Designing a minibinder against an HPr family phosphocarrier protein

The target is an HPr family phosphocarrier protein from Alphaproteobacteria.

Target sequence: MVLKCDLEIINEKGLHARASAKFVEIVEQHDSEVEVSFDGLTVAGDSIMGLLTLAASMGSIISLEIFGDDAKELKLALETLVAEKFYEES

Starting binder: DALERRIRRERRRINRRANRPFRDLMRRFDPDLDDPADFTRAAREIDRRRQRARARAVRRLLRAQ

This is the structural model for those sequences.
Amino acid sequence: MVLKCDLEIINEKGLHARASAKFVEIVEQHDSEVEVSFDGLTVAGDSIMGLLTLAASMGSIISLEIFGDDAKELKLALETLVAEKFYEES
Amino acid sequence: DALERRIRRERRRINRRANRPFRDLMRRFDPDLDDPADFTRAAREIDRRRQRARARAVRRLLRAQ
């Protein structure tokens, strides 16, 4: 099953090291894969360093492609994480 | 394709292994005391090792065909 969505980064620090680690933690809890794209670059969503190389700052729109058996659950979890600013105060 | 699935599985395993030293680096880094350039340098070294491991794994799986 392949799902696609776009997420806007709304936390001040963007997709920095801690945010990227939280993203990867969620991906690691699922049996699905995700590819994340921004500004012409595509990286694996299960790599903290991969996500950091996107340099997606506040206001950036990242595109997700999600593959796997629990892709719907993973999509919802990642949408929630980003909408809640990676559970950061700002 | 069975080969494609094996390559993806191996790449995921390697990515997960590389996350451990990166989490360790984040745990040790103090933004008040440590130089951000040192963090970036160490993080890039972890990533270079990850990329090399992924390339080696793909070559190995292709040779096993």

All structures and binding changes described here come from computer prediction, not from laboratory measurement.

What happens when the starting binder, our first incumbent, takes the mutation R23K? Computed binding goes down. Lysine keeps the salt bridge to the target's Glu28 and the contact with its Ile48, so the contacts leave the drop unexplained. Arginine's broader charged group may suit this first-helix position better.

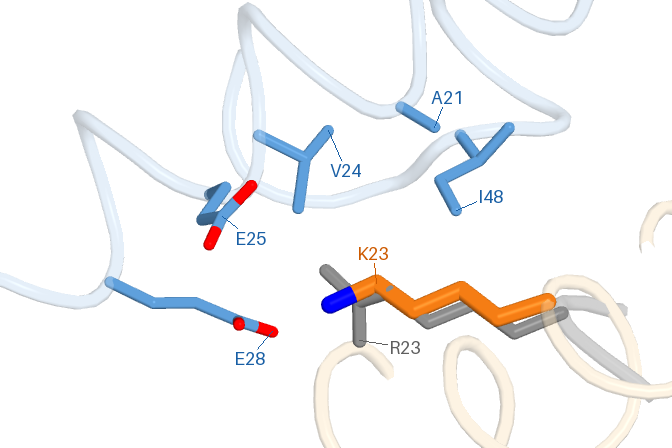
R23K beside target Glu28 and Ile48, with the old side chain gray, the new one orange and target residues blue. In every panel, a dashed line is a polar contact in that particular model; some don't hold up in repeat predictions, and the text doesn't count them.

How does N19F, a helical turn away, fare? It ranks far lower. The binder's Asn19 hydrogen bonds to target Glu28 and to the backbone of Asp46 and Ile48. A phenyl ring cannot make those bonds, which may be why the model finds no reliable placement for the mutant.

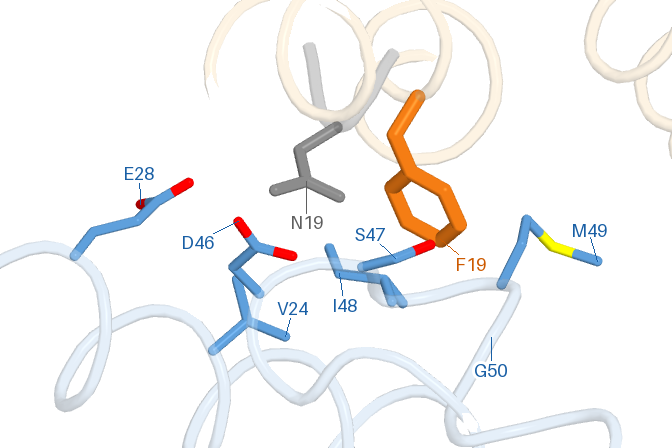
N19F laid onto the earlier pose, near target Glu28, Asp46 and Ile48.

What about M26L, further along that helix? It is predicted to boost binding and becomes the incumbent. Methionine lay against target Ala17 and Ala21. Leucine lies against Ala17 and Arg18, and its backbone hydrogen bonds to Arg18. The shorter, branched side chain may let the helix settle better here.

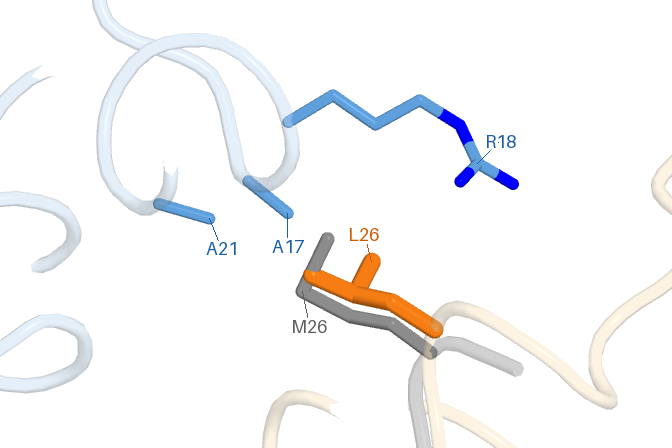
M26L with target Ala17, Arg18 and Ala21.

What do P21A and F22V do together? Computed binding goes up, and both are kept. Binder position 21 has no lasting target contact with either residue, while Val22 retains phenylalanine's contacts with target Ile48 and Met49 but gives up Ala17. Removing proline may steady the helix, or valine may fit better, but this mutant cannot separate the two.

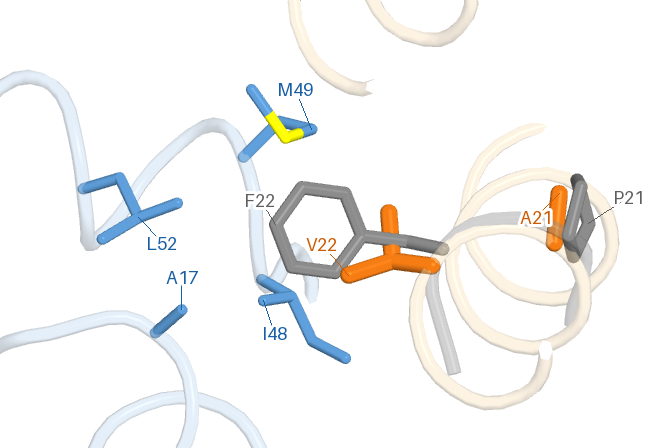
P21A and F22V, with target Ala17, Ile48, Met49 and Leu52.

How does the pair R8Y and P31Y compare? It ranks about level, so the incumbent stays. Tyr8, in the first helix, rests on target Glu33, which arginine only grazed. Tyr31, in the loop, leans on and hydrogen bonds to target Arg18, which proline hardly reached. Meanwhile the binder's Arg12 trades its Glu33 salt bridge for a hydrogen bond to the target's His30 backbone, so gains and losses may cancel.

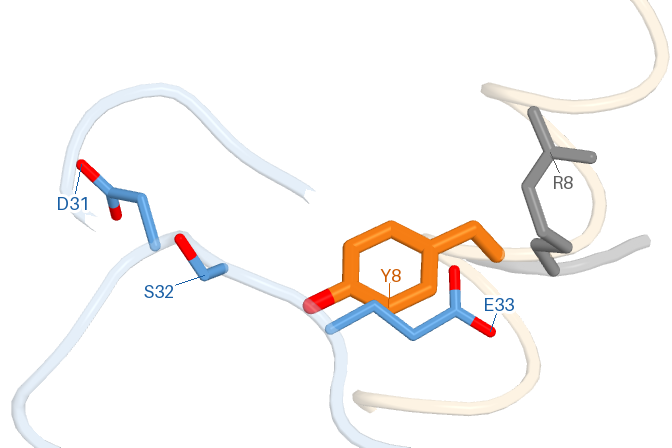
R8Y near target Asp31, Ser32 and Glu33.

What follows from combining N19L with L26D? The mutant is far less likely to bind, by the model, and has no dependable docked arrangement. Leucine cannot supply Asn19's side-chain hydrogen bonds, and aspartate brings charge where Leu26 met target Ala17 and Arg18. Either could be responsible.

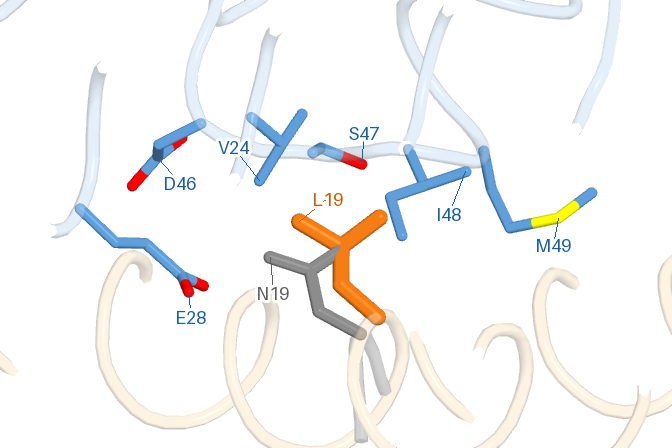
N19L laid onto the earlier pose, near target Glu28, Asp46 and Ile48.

Does R56A, in the second helix, make a difference? Computed binding is essentially unchanged, and the mutation is not kept. Neither arginine nor alanine here stays in touch with the target.

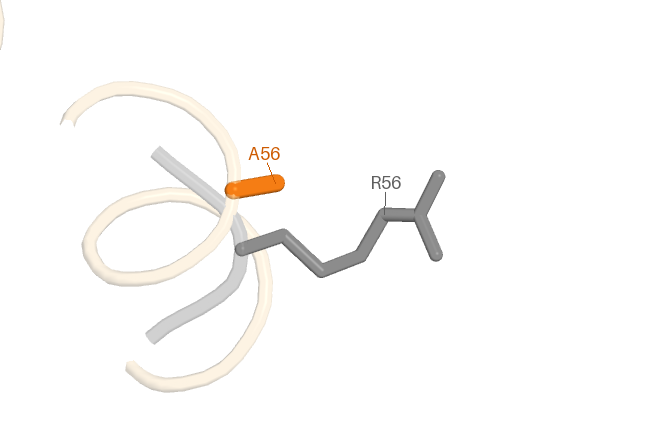
R56A, with no target residue close enough to draw.

And F39I, near the start of that helix? It is predicted to diminish binding sharply. Phe39 rests against target Ala17, while isoleucine makes no lasting contact. The ring probably provides reach that the shorter side chain lacks.

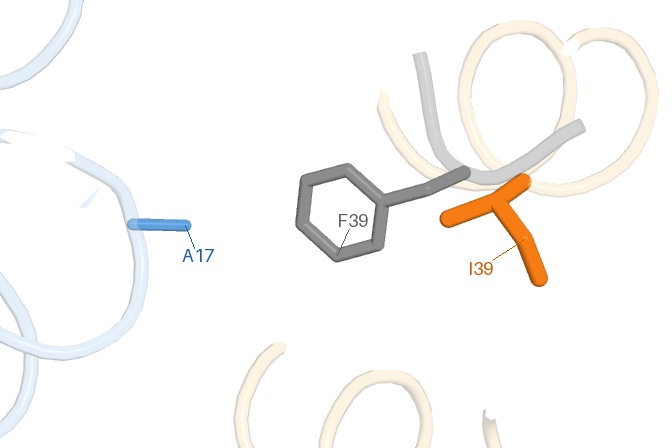
F39I beside target Ala17.

What does D47M do in the same helix? It ranks lower. Both aspartate and methionine touch target Met49, so the contacts do not show why. A greasier side chain is not automatically better beside a hydrophobic residue.

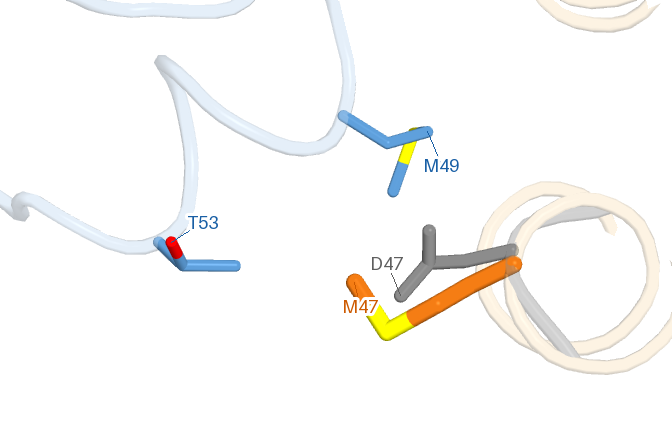
D47M with target Met49 and Thr53.

How about A43L, one turn back? The mutant is more likely to bind, by the model, and takes over as incumbent. Alanine already touched target Met49, and leucine keeps that partner, probably covering more of its nonpolar surface.

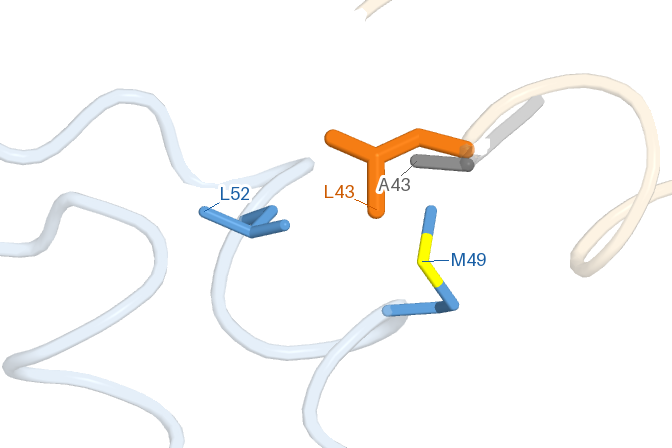
A43L with target Met49 and Leu52.

What is the effect of R6A, early in the first helix? The ranking hardly moves, and the incumbent stands. This position has no persistent target contact before or after.

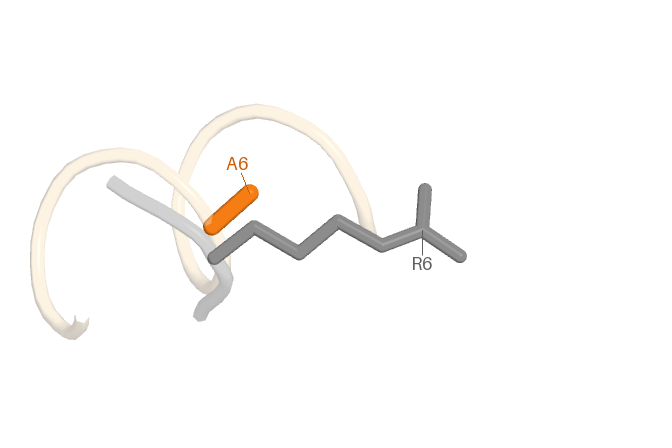
R6A, with no target residue near enough to show.

How does L26D fare alone? Computed binding falls steeply. Aspartate forms a salt bridge with target Arg18, but loses leucine's close fit against Ala17 and Arg18 and the backbone hydrogen bond. The charge pair apparently cannot replace that fit.

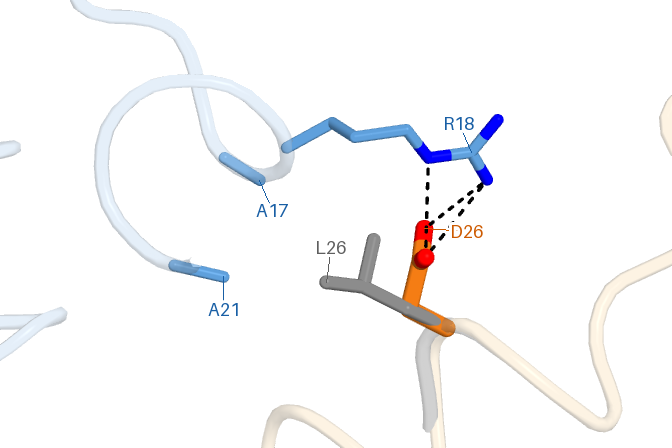
L26D with target Ala17, Arg18 and Ala21.

Does nearby D24A change anything? It ranks about the same and is set aside. Neither residue engages the target steadily, and a new hydrogen bond from the binder's Arg16 to the target's Glu28 backbone brings no clear predicted gain.

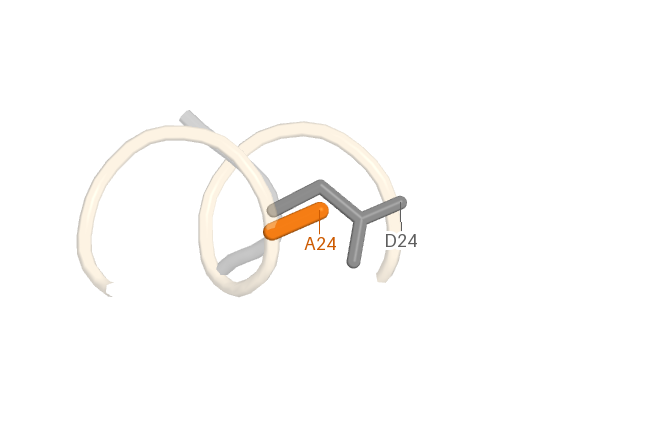
D24A, with no target residue in drawing range.

What comes of three loop mutations, P31G, L33P and P36N? Together they are predicted to boost binding, and all enter the incumbent. None of the old residues held a steady contact in the previous incumbent. Now Gly31's backbone hydrogen bonds to target Arg18 and Pro33 brushes it, while Asn36 stays clear. The binder's unchanged Asp32 also meets target Lys13 and His16, forming a salt bridge with Lys13. The loop seems to be reshaped, though no single mutation can take the credit.

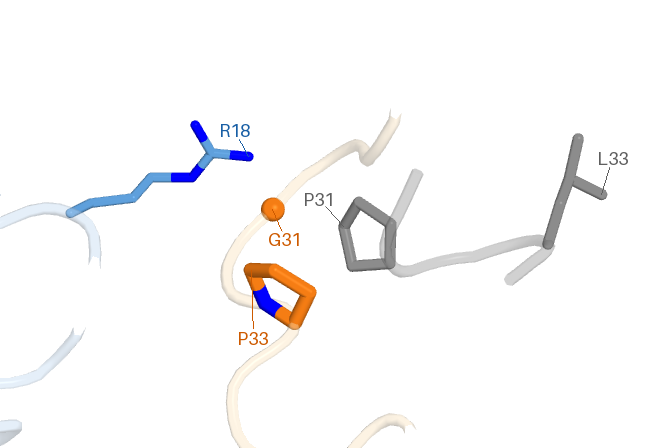
P31G and L33P near target Arg18, with the old binder laid onto the new pose.

Where do R8T, F29W and F39I leave the design? The mutant ranks lower and is dropped. Thr8 skims target Glu33 as arginine did, and Trp29 preserves the loop's backbone hydrogen bond to Arg18. Ile39 again loses Ala17, and the binder's Asp32 loses its close contacts with Lys13 and His16 and a salt bridge to Arg18. F39I is a suspect, given its earlier result, but the others may contribute.

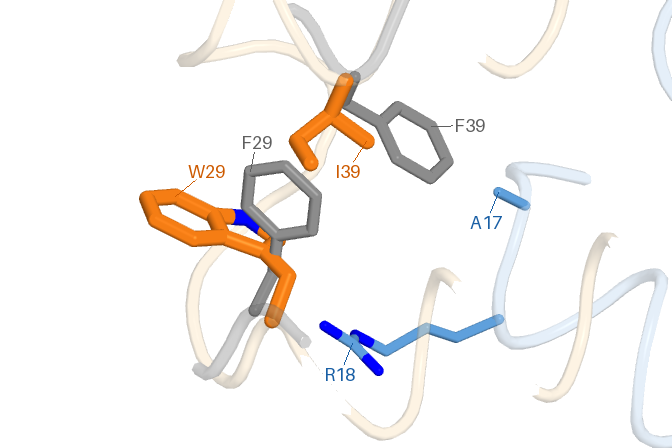
F29W and F39I with target Ala17 and Arg18.

What about R54Q, in the second helix? Computed binding holds roughly steady, so the incumbent remains. Neither side chain maintains contact with the target, although a salt bridge appears between the binder's Arg8 and target Glu33.

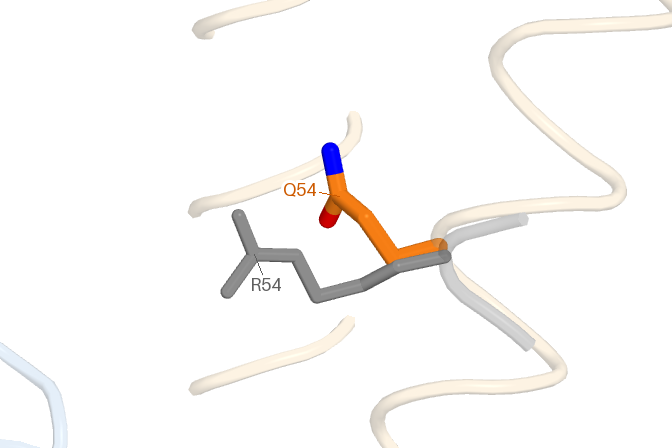
R54Q, with no target residue close enough to appear.

How do L26M, F29E and P33R fare together? They rank far lower and are not kept. Met26 still touches target Ala17 and Arg18, but the backbone hydrogen bonds to Arg18 from binder positions 26, 29 and 31 vanish. Glu29 and Arg33 find no steady partner, and Asp32 no longer lies against target Lys13 and His16. The loop's hold seems to loosen, with the blame impossible to apportion.

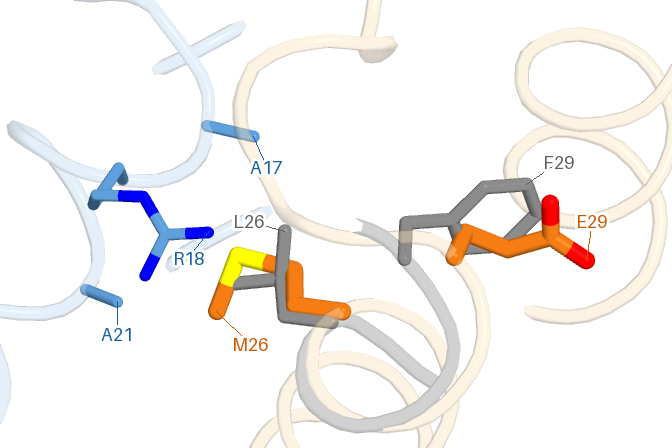
L26M and F29E with target Ala17, Arg18 and Ala21.

The best design overall carries P21A, F22V, M26L, P31G, L33P, P36N and A43L. It ranks far above the start, with a confidently predicted interface.

Final binder: DALERRIRRERRRINRRANRAVRDLLRRFDGDPDDNADFTRALREIDRRRQRARARAVRRLLRAQ

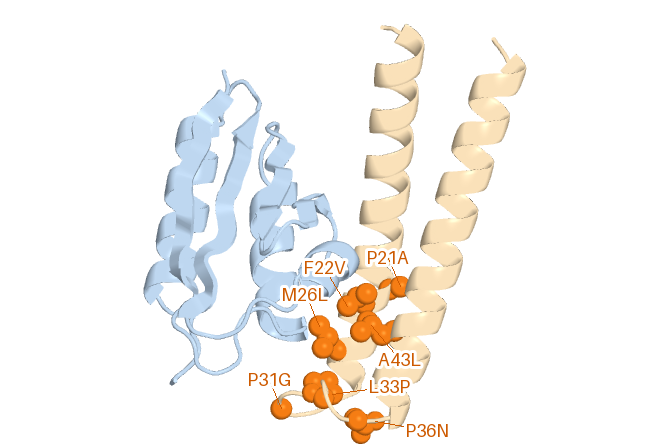
The final complex, with the target pale blue, the binder pale orange and side chains that differ from the start as orange spheres.

So what does this target want? Along the binder's first helix, the predictions favor polar partners: Asn19 to hydrogen bond with target Glu28 and the Asp46 and Ile48 backbone, and arginine over lysine at 23, facing Glu28. Binder Arg12, Asn15 and Arg16 also meet target Glu33, Asp46 and Glu28, respectively, though they were never varied.

Nonpolar contacts favor binder Leu26 and Phe39 against target Ala17, and Leu43 against Met49. Val22 serves beside target Ile48, although it was only tried with Ala21. In the loop, the favored design offers the backbone of Phe29 and Gly31 to target Arg18, Asp32 to Lys13 and Arg18, and Asp34 to His16 and the Ala17 backbone.

The predictions argue against a hydrophobic replacement for binder Asn19, aspartate at 26, isoleucine at 39, methionine at 47, and combinations that pull the loop off the target. The mutations tried at 6, 24, 54 and 56, which lack steady target contact, make little computed difference.